# Tuning a minibinder against AmpD

The target is the bacterial 1,6-anhydro-N-acetylmuramyl-L-alanine amidase AmpD.

Target sequence: MQTTLRLDPESGWMQGIEHIASSNYNQRPSDEVSLLILHNISLPPGQFGTGMVDALFTNQLPAEQHPYFQEIKTLRVSAHFLIERDGKIKQYVSCHNRAWHAGISSFHGRENCNDYSIGIELEGTDWTPYTNEQYQQLRRLIKEIKKHFPLITDSRICGHSDVAPGRKTDPGPTFDWKRIR

Starting binder: KKIYKAYGEGAIPEPNPLGDNSVKFQLNRKAFKNNKEIKKTQKKILKIMQKYDPIPYGLTNRYKLPSEESAIELFDELKSKFPKEFLSLVMYVE

In silico complex, binder last:
């Protein structure tokens, strides 16, 4: 039986999932949360289930263990949520706070998408199909998010490639948008 | 041995601290009518790249290739098929 997802509206933390608090956040310039951005991530590159995404978002990457970690160890990035290959959901940043996930971005002419968005990372690559468990849990997570942030309509759920076109490609061509719309 | 090649508007040679064989790219938004066409081209590029068994680094559009030859072949194919679409197209070889 799956744990019931319930967002605590005061704290912005989702009950029923693991919390791994990141320091890589700041205050949103307003209380608007009106955009949801999907990403993919795999650390080390192409590998899953390693705990290294947690390490990245908490500034604990073991830089000596992989050349790529040496390259990215000084990045200060985060997302609100991660969905691992088996469907496990983790949260790193309160939904009320500004996670650092979108970079240079624009949505319908408005820049700085971190200011008003929730970022969800899917463990994956541009060529690896996402798992049924990931789609199932993503649907559950989106449903609860939309309940508490009604400005996030279906037309405001997009990929990193939509807000940073030409710069970012995720969640990639293997992501089946029909499975969450 | 590290080879840095840059192509397109705004391209800058980069060092290869990863010691890999890889290709990195960014599309020039000004080369396209709209975001739909950018995404269509990105899809074509990713499909081409898939033939070379790439591994994405995840935080950048940099893709590890299994050999120096595959990195060169991918770079040449992308340059040939998209001669005006890249802001940068970079090959790294070791």
């Amino acid at each position: 039986m799956q744990t019931t997802l319930r967002l605590d509206p005061e704290s912005g933390w989702m009950q029923g999932i693991e919390h791994i608090a990141s320091s890589n956040y700041n205050q949103r310039p307003s209380d608007e949360v009106s955009l949801l951005i999907l990403h993919n991530i795999s650390l080390p590159p192409g590998q899953f289930g390693t705990g290294m995404v947690d390490a990245l978002f908490t500034n604990q990457l073991p830089a000596e263990q992989h050349p790529y970690f040496q390259e990215i160890k000084t990045l200060r990035v985060s997302a609100h949520f991660l969905i691992e290959r088996d469907g496990k959901i983790k949260q790193y940043v309160s939904c009320h706070n500004r996670a650092w996930h979108a970079g240079i971005s624009s949505f319908h002419g408005r820049e700085n998408c971190n200011d008003y968005s929730i970022g969800i990372e899917l463990e994956g690559t541009d060529w690896t199909p996402y798992t049924n468990e990931q789609y199932q849990q993503l649907r559950r997570l989106i449903k609860e998010i939309k309940k508490h942030f009604p400005l996030i309509t279906d037309s405001r759920i997009c990929g990193h490639s939509d807000v940073a076109p030409g710069r970012k490609t995720d969640p990639g061509p293997t992501f089946d948008w029909k499975r969450i719309r | 041995k590290k080879i840095y090649k840059a192509y397109g508007e705004g391209a800058i040679p980069e060092p290869n601290p990863l010691g890999d064989n890889s290709v990195k790219f960014q599309l020039n938004r000004k080369a396209f009518k709209n975001n739909k066409e950018i995404k269509k081209t990105q899809k074509k590029i990713l499909k081409i790249m898939q033939k070379y068994d790439p591994i994405p680094y995840g935080l950048t559009n940099r893709y590890k290739l299994p050999s120096e030859e595959s990195a060169i072949e991918l770079f040449d194919e992308l340059k040939s098929k998209f001669p005006k679409e890249f802001l940068s197209l970079v090959m790294y070889v070791e």

Every structure and change in binding described here is a prediction, not a measurement.

## 1. P17R

The binder's loop residue P17 only grazes the target's E71. What does arginine do in its place?

Result: The modelled interaction gets stronger, and this variant becomes the parent, the design on which further replacements are made. Binder R17 and R62 both form salt bridges with E71, which probably outweigh the contacts binder L18 loses with target P67 and Y68.

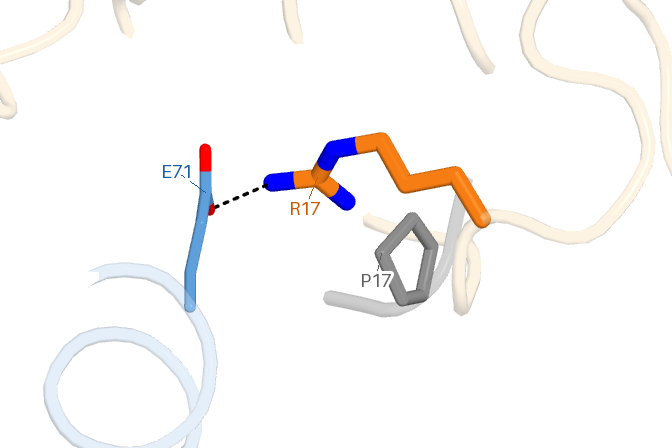
P17R beside target E71, with the old side chain gray, the new one orange and target residues blue. In every panel, a dashed line is a polar contact in that particular model; some don't hold up in repeat predictions, and the text doesn't count them.

## 2. Q42F

In the binder's first helix, Q42 hydrogen-bonds to the target backbone at G166 and K168 and rests against T169. How does phenylalanine fare here?

Result: Predicted affinity falls sharply, so the parent stays. The model finds no reliable bound arrangement, plausibly because the bulky ring cannot supply the amide's hydrogen bonds.

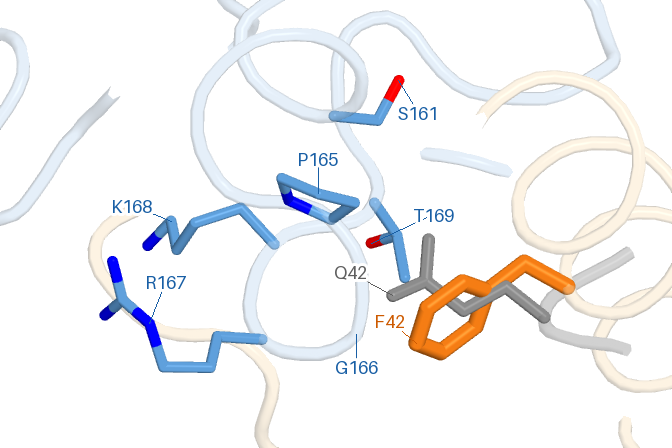
Q42F near target G166, K168 and T169.

## 3. L46R

On the same helix, binder L46 lies against target W127, T169 and P173, and its backbone hydrogen-bonds to W127. What happens when it becomes arginine?

Result: The variant is far less likely to bind, by the model, and is dropped. No dependable complex emerges, which suggests that this largely nonpolar patch accommodates a long, charged side chain poorly.

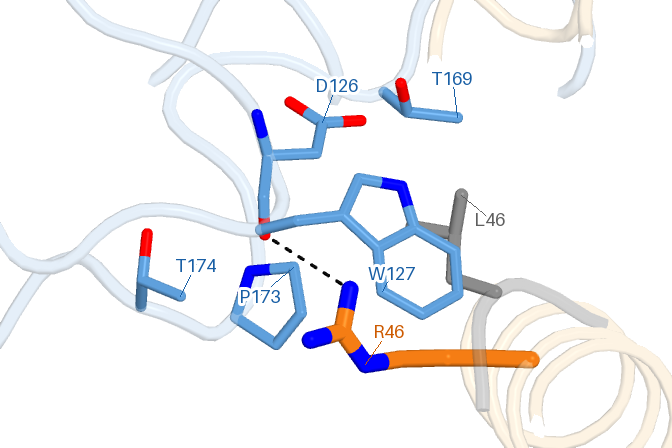
L46R near target W127, T169 and P173.

## 4. N61D

The binder's loop residue N61 hydrogen-bonds to the backbone of target R167. What does the similarly shaped but negative aspartate change?

Result: Predicted affinity holds about level, and the parent keeps N61. D61 forms a salt bridge with target K168, but binder Q26 and L27 let go of target R167 and G166. Gains and losses across the interface may cancel.

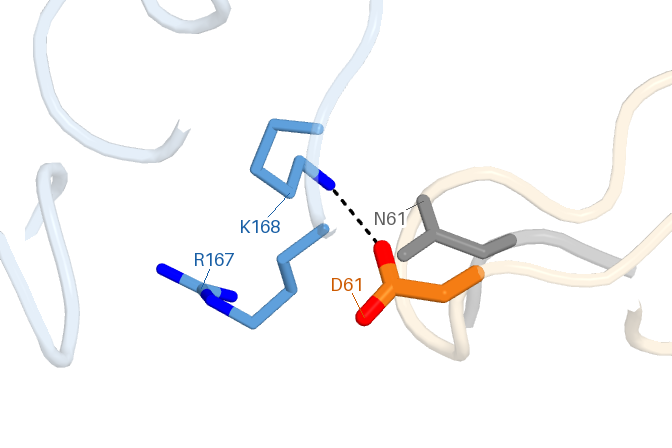
N61D beside target R167 and K168.

## 5. I38L and L59P

Binder I38, in the first helix, touches target P165, while the backbone of binder loop residue L59 hydrogen-bonds to target Y68. What follows from placing leucine at 38 and proline at 59?

Result: The pair is predicted to weaken binding and is not kept. L38 touches target P165 and G166, and P59 rests on Y68 without the hydrogen bond. Binder Q42 also loses its bonds to the target backbone. Proline may distort the loop, but neither replacement can be blamed alone.

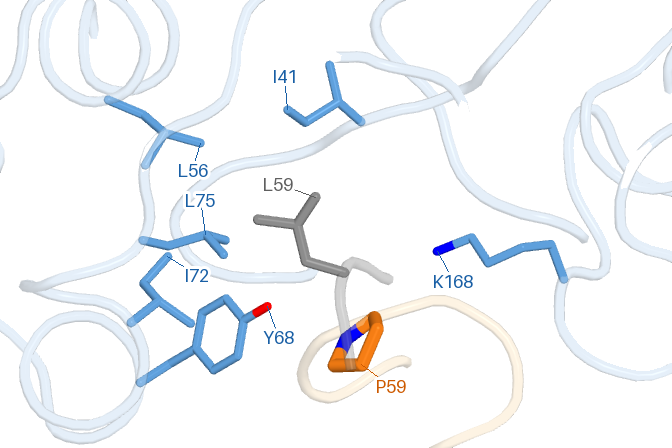
L59P among target L56, Y68, I72 and L75.

## 6. M49Y

M49, in the binder's first helix, leans on target W127. How does an aromatic tyrosine compare?

Result: The modelled interaction gets weaker, so methionine stays. Y49 still meets W127, but binder I55 and Y57 lose contact with target P45, and the binder loop's hydrogen bonds rearrange. A rigid ring may fit less easily than flexible methionine.

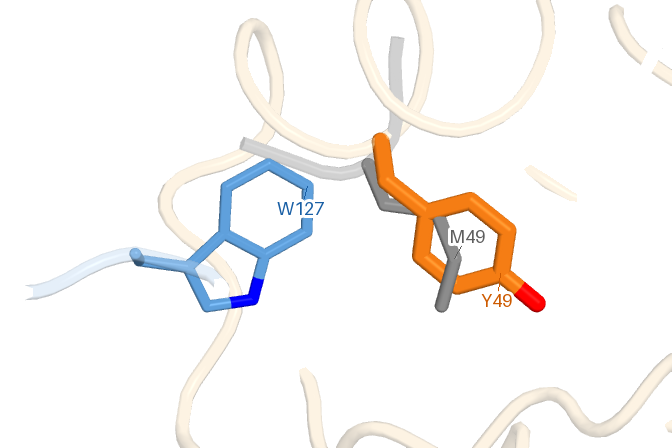
M49Y beside target W127.

## 7. L59M

Binder L59 hydrogen-bonds to target Y68 through its backbone. What if its branched side chain gives way to methionine?

Result: Predicted affinity falls, and the parent is unchanged. M59 keeps that bond, adds a backbone bond to target K168 and reaches target L56. However, binder G58 loses its own bond to K168, and binder I55 leaves target P45. Leucine may support the surrounding loop better.

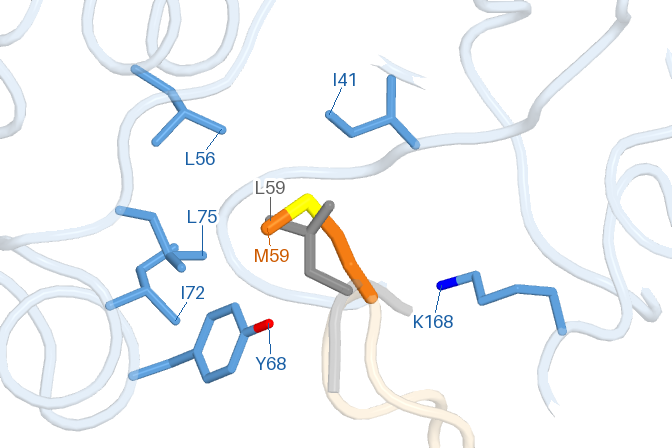
L59M among target L56, Y68 and K168.

## 8. P56S

In the same binder loop, P56 sits against target T125 and W127. What is the effect of a small, polar serine?

Result: This replacement is predicted to strengthen binding and joins the parent. S56 only brushes target P45 and W127, while binder N61 switches its hydrogen bond from the target's R167 backbone to K168. Serine's own contacts do not explain the gain; removing proline's constraint may let the loop settle.

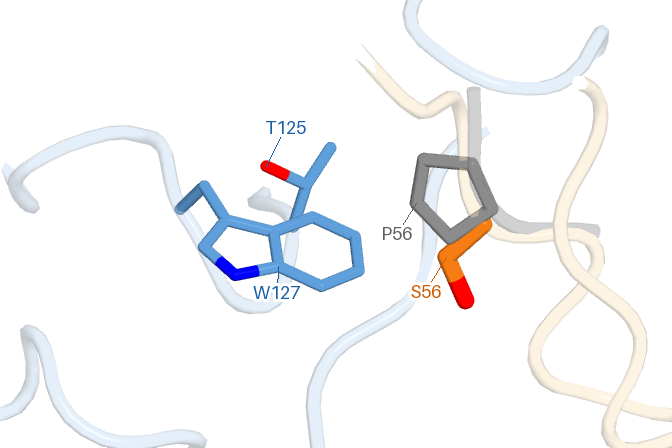
P56S beside target T125 and W127.

## 9. V23I

V23, in the binder's second strand, has no lasting contact with the target. Does the slightly larger isoleucine make a difference?

Result: The modelled interaction is essentially unchanged, and valine remains. I23 makes no lasting contact either, so its extra carbon probably adds nothing to the interface.

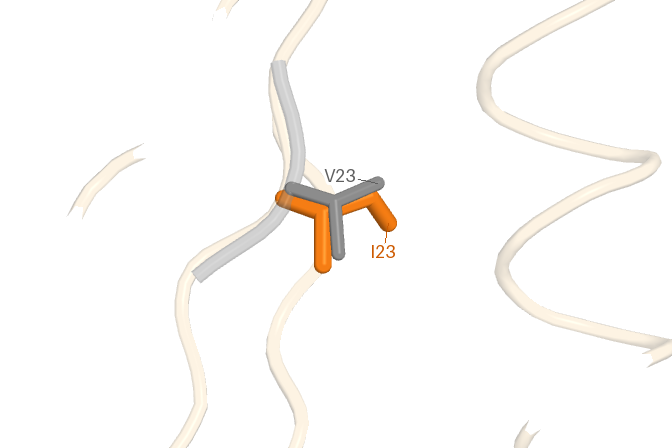
V23I, with no target residue near enough to draw.

## 10. S56N and Y63F

Binder S56 lightly touches target P45 and W127. Y63, in the binder's third strand, rests on W127 and hydrogen-bonds to target T169. What do asparagine at 56 and phenylalanine at 63 do together?

Result: Predicted affinity rises, and both replacements enter the parent. N56 hydrogen-bonds to target N40 and the D126 backbone, and lies against T125 and D126. F63 lacks tyrosine's hydroxyl and its hydrogen bond, but touches both W127 and T169. The amide's longer reach or the ring's nonpolar fit could be responsible, since neither is tested alone.

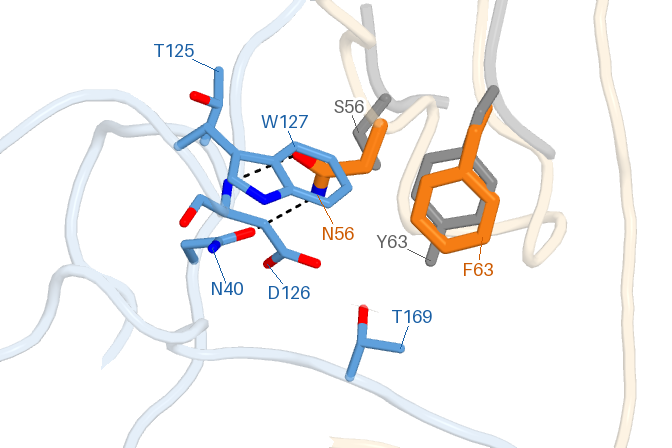
S56N and Y63F with target N40, T125, D126, W127 and T169.

## 11. K39R and L46E

In the binder's first helix, K39 forms a salt bridge with target D162, and L46 covers target W127, T169 and P173. How does the design respond to arginine at 39 and glutamate at 46?

Result: By the model, this variant is less likely to bind, and it is set aside. R39 preserves the salt bridge, whereas E46 gives up leucine's contacts and brings negative charge near target D126. Lost packing and repulsion at 46 seem the likelier cause, though the pair does not separate the effects.

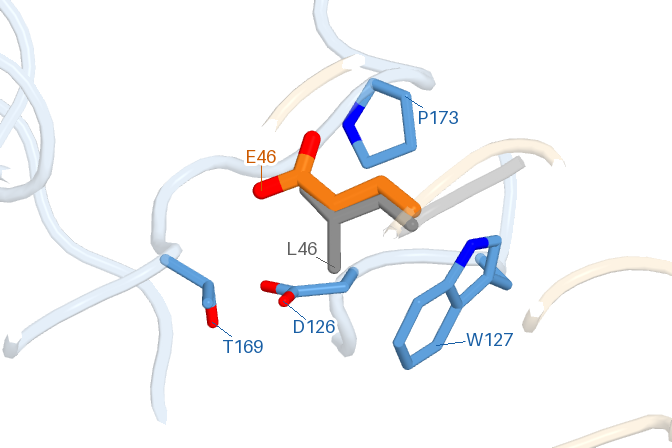
L46E near target D126, W127, T169 and P173.

## 12. L27I

L27, in the binder's second strand, touches target G166, and their backbones share a hydrogen bond. What changes with its isomer, isoleucine?

Result: Predicted affinity scarcely moves, so the parent keeps leucine. I27 still touches G166 but loses the hydrogen bond. Among other shifts, a new bond from binder R29 to the backbone of target P165 may compensate.

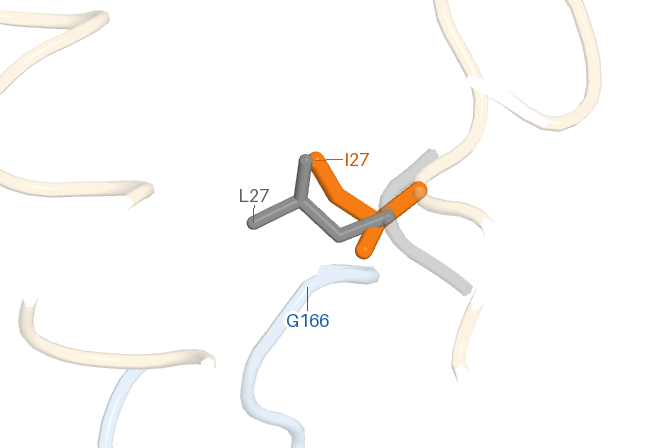
L27I beside target G166.

## 13. L46A

Binder L46 spans target W127, T169 and P173. What happens with alanine, which is also nonpolar but smaller?

Result: The modelled interaction gets weaker, and leucine is retained. A46 hardly reaches W127 and P173, and the backbone bond to W127 is gone. Taken with the charged variants, this suggests that the position needs nonpolar bulk.

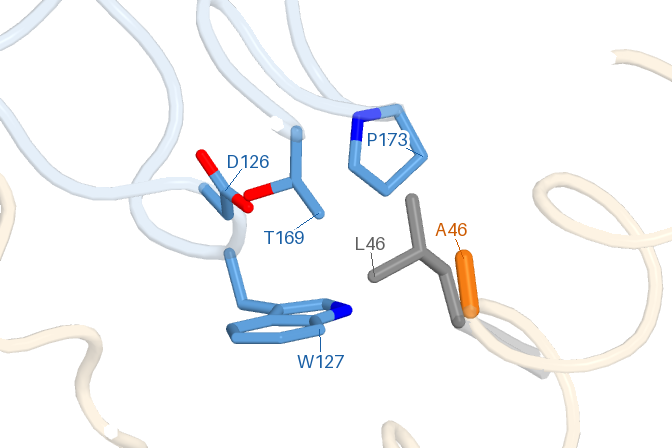
L46A near target W127, T169 and P173.

## 14. M49H

Binder M49 lies against target W127. How does histidine, with its small polar ring, behave there?

Result: The replacement is predicted to weaken binding greatly and is discarded. H49 still touches W127, but binder N56 loses its hold on target N40, T125 and the D126 backbone, bonding to the D126 side chain instead. As with tyrosine, a ring here may unsettle the nearby loop, although the contacts do not fully explain so large a drop.

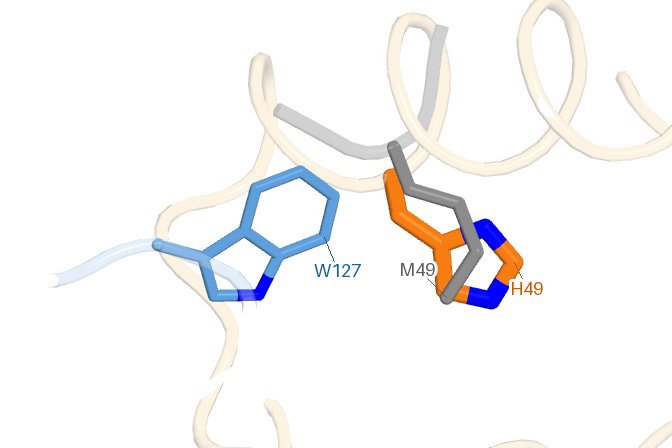
M49H beside target W127.

## 15. L18A

In the current parent, loop residue L18 touches target P67, Y68 and E71. What comes of trimming it to alanine?

Result: The variant is about as likely to bind, by the model, and the parent stands. A18 has no persistent target contact, while binder G58 and T60 gain hydrogen bonds to target Y68 and E71, respectively. Leucine's packing may contribute little, or these bonds may offset its loss.

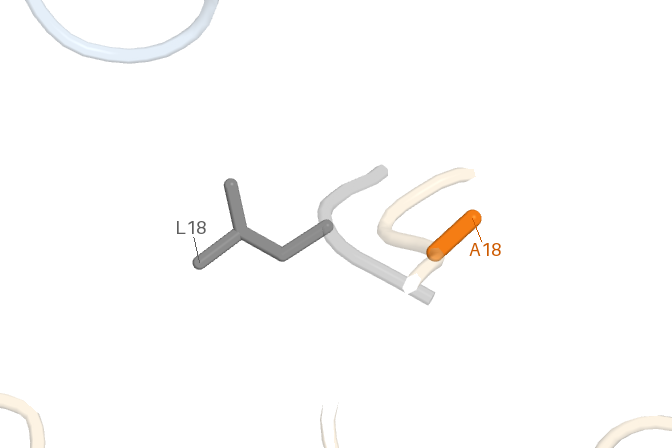
L18A, with the old binder laid onto the new pose and no target residue near enough to draw.

## 16. F25S and Q42D

F25, in the binder's second strand, skims target G166 and T169. Binder Q42 touches T169 and hydrogen-bonds to the target backbone at G166 and K168. What do serine at 25 and aspartate at 42 bring?

Result: Predicted affinity falls steeply, and neither replacement is kept. The model cannot place the binder with any certainty. Aspartate is shorter than glutamine and, like phenylalanine, cannot donate its hydrogen bonds, which could explain both outcomes at 42. Losing the F25 ring may also contribute.

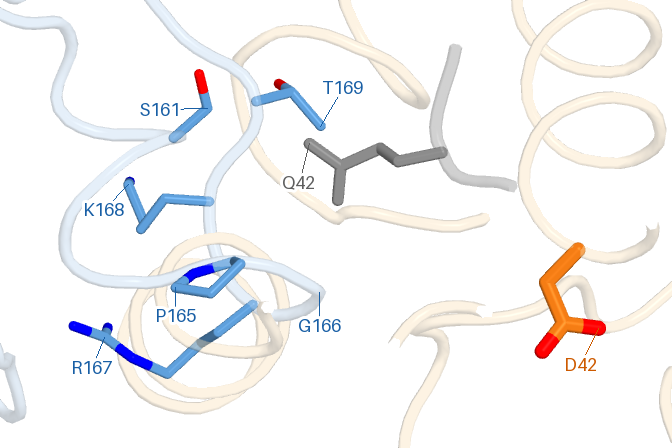
Q42D, with the variant laid onto the parent's pose, near target G166, K168 and T169.

## The final design

The best design overall is variant 10, which carries P17R, P56N (by way of serine) and Y63F. Its modelled interaction is far stronger than the starting binder's, and its interface is predicted with confidence.

Final sequence: KKIYKAYGEGAIPEPNRLGDNSVKFQLNRKAFKNNKEIKKTQKKILKIMQKYDPINYGLTNRFKLPSEESAIELFDELKSKFPKEFLSLVMYVE

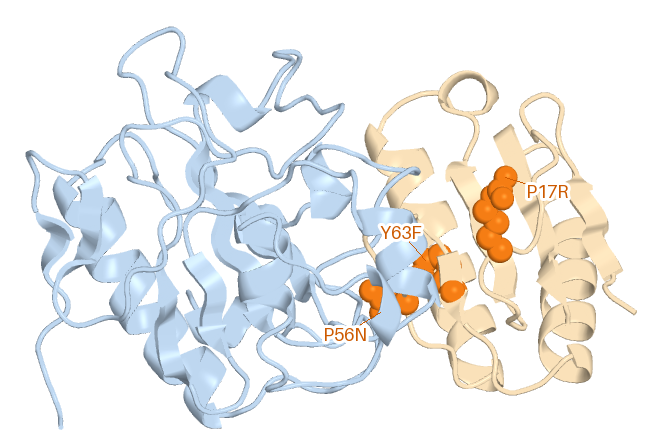
The whole final complex, with the target pale blue, the binder pale orange and side chains that differ from the start as orange spheres.

## What this target wants from a binder

The predictions favor a binder helix that engages both the target backbone around G166 and the nonpolar surface around target W127. On that helix, they favor glutamine at 42 for hydrogen bonding, a bulky nonpolar leucine at 46 and a flexible methionine at 49. A positive side chain at binder position 39 pairs with target D162.

In the binder's loops, the model prefers arginine at 17, opposite target E71, leucine at 59, and a small polar residue over proline at 56. Asparagine there does best, tested only alongside phenylalanine at strand position 63. Binder positions 18, 23, 27 and 61 tolerate the replacements tried without a clear predicted gain.

The predictions argue against losing the binder's amide at 42, putting a charged or very small residue at 46, or placing a ring at 49. They also disfavor methionine at 59, and possibly proline, where new local contacts come with losses elsewhere in the interface.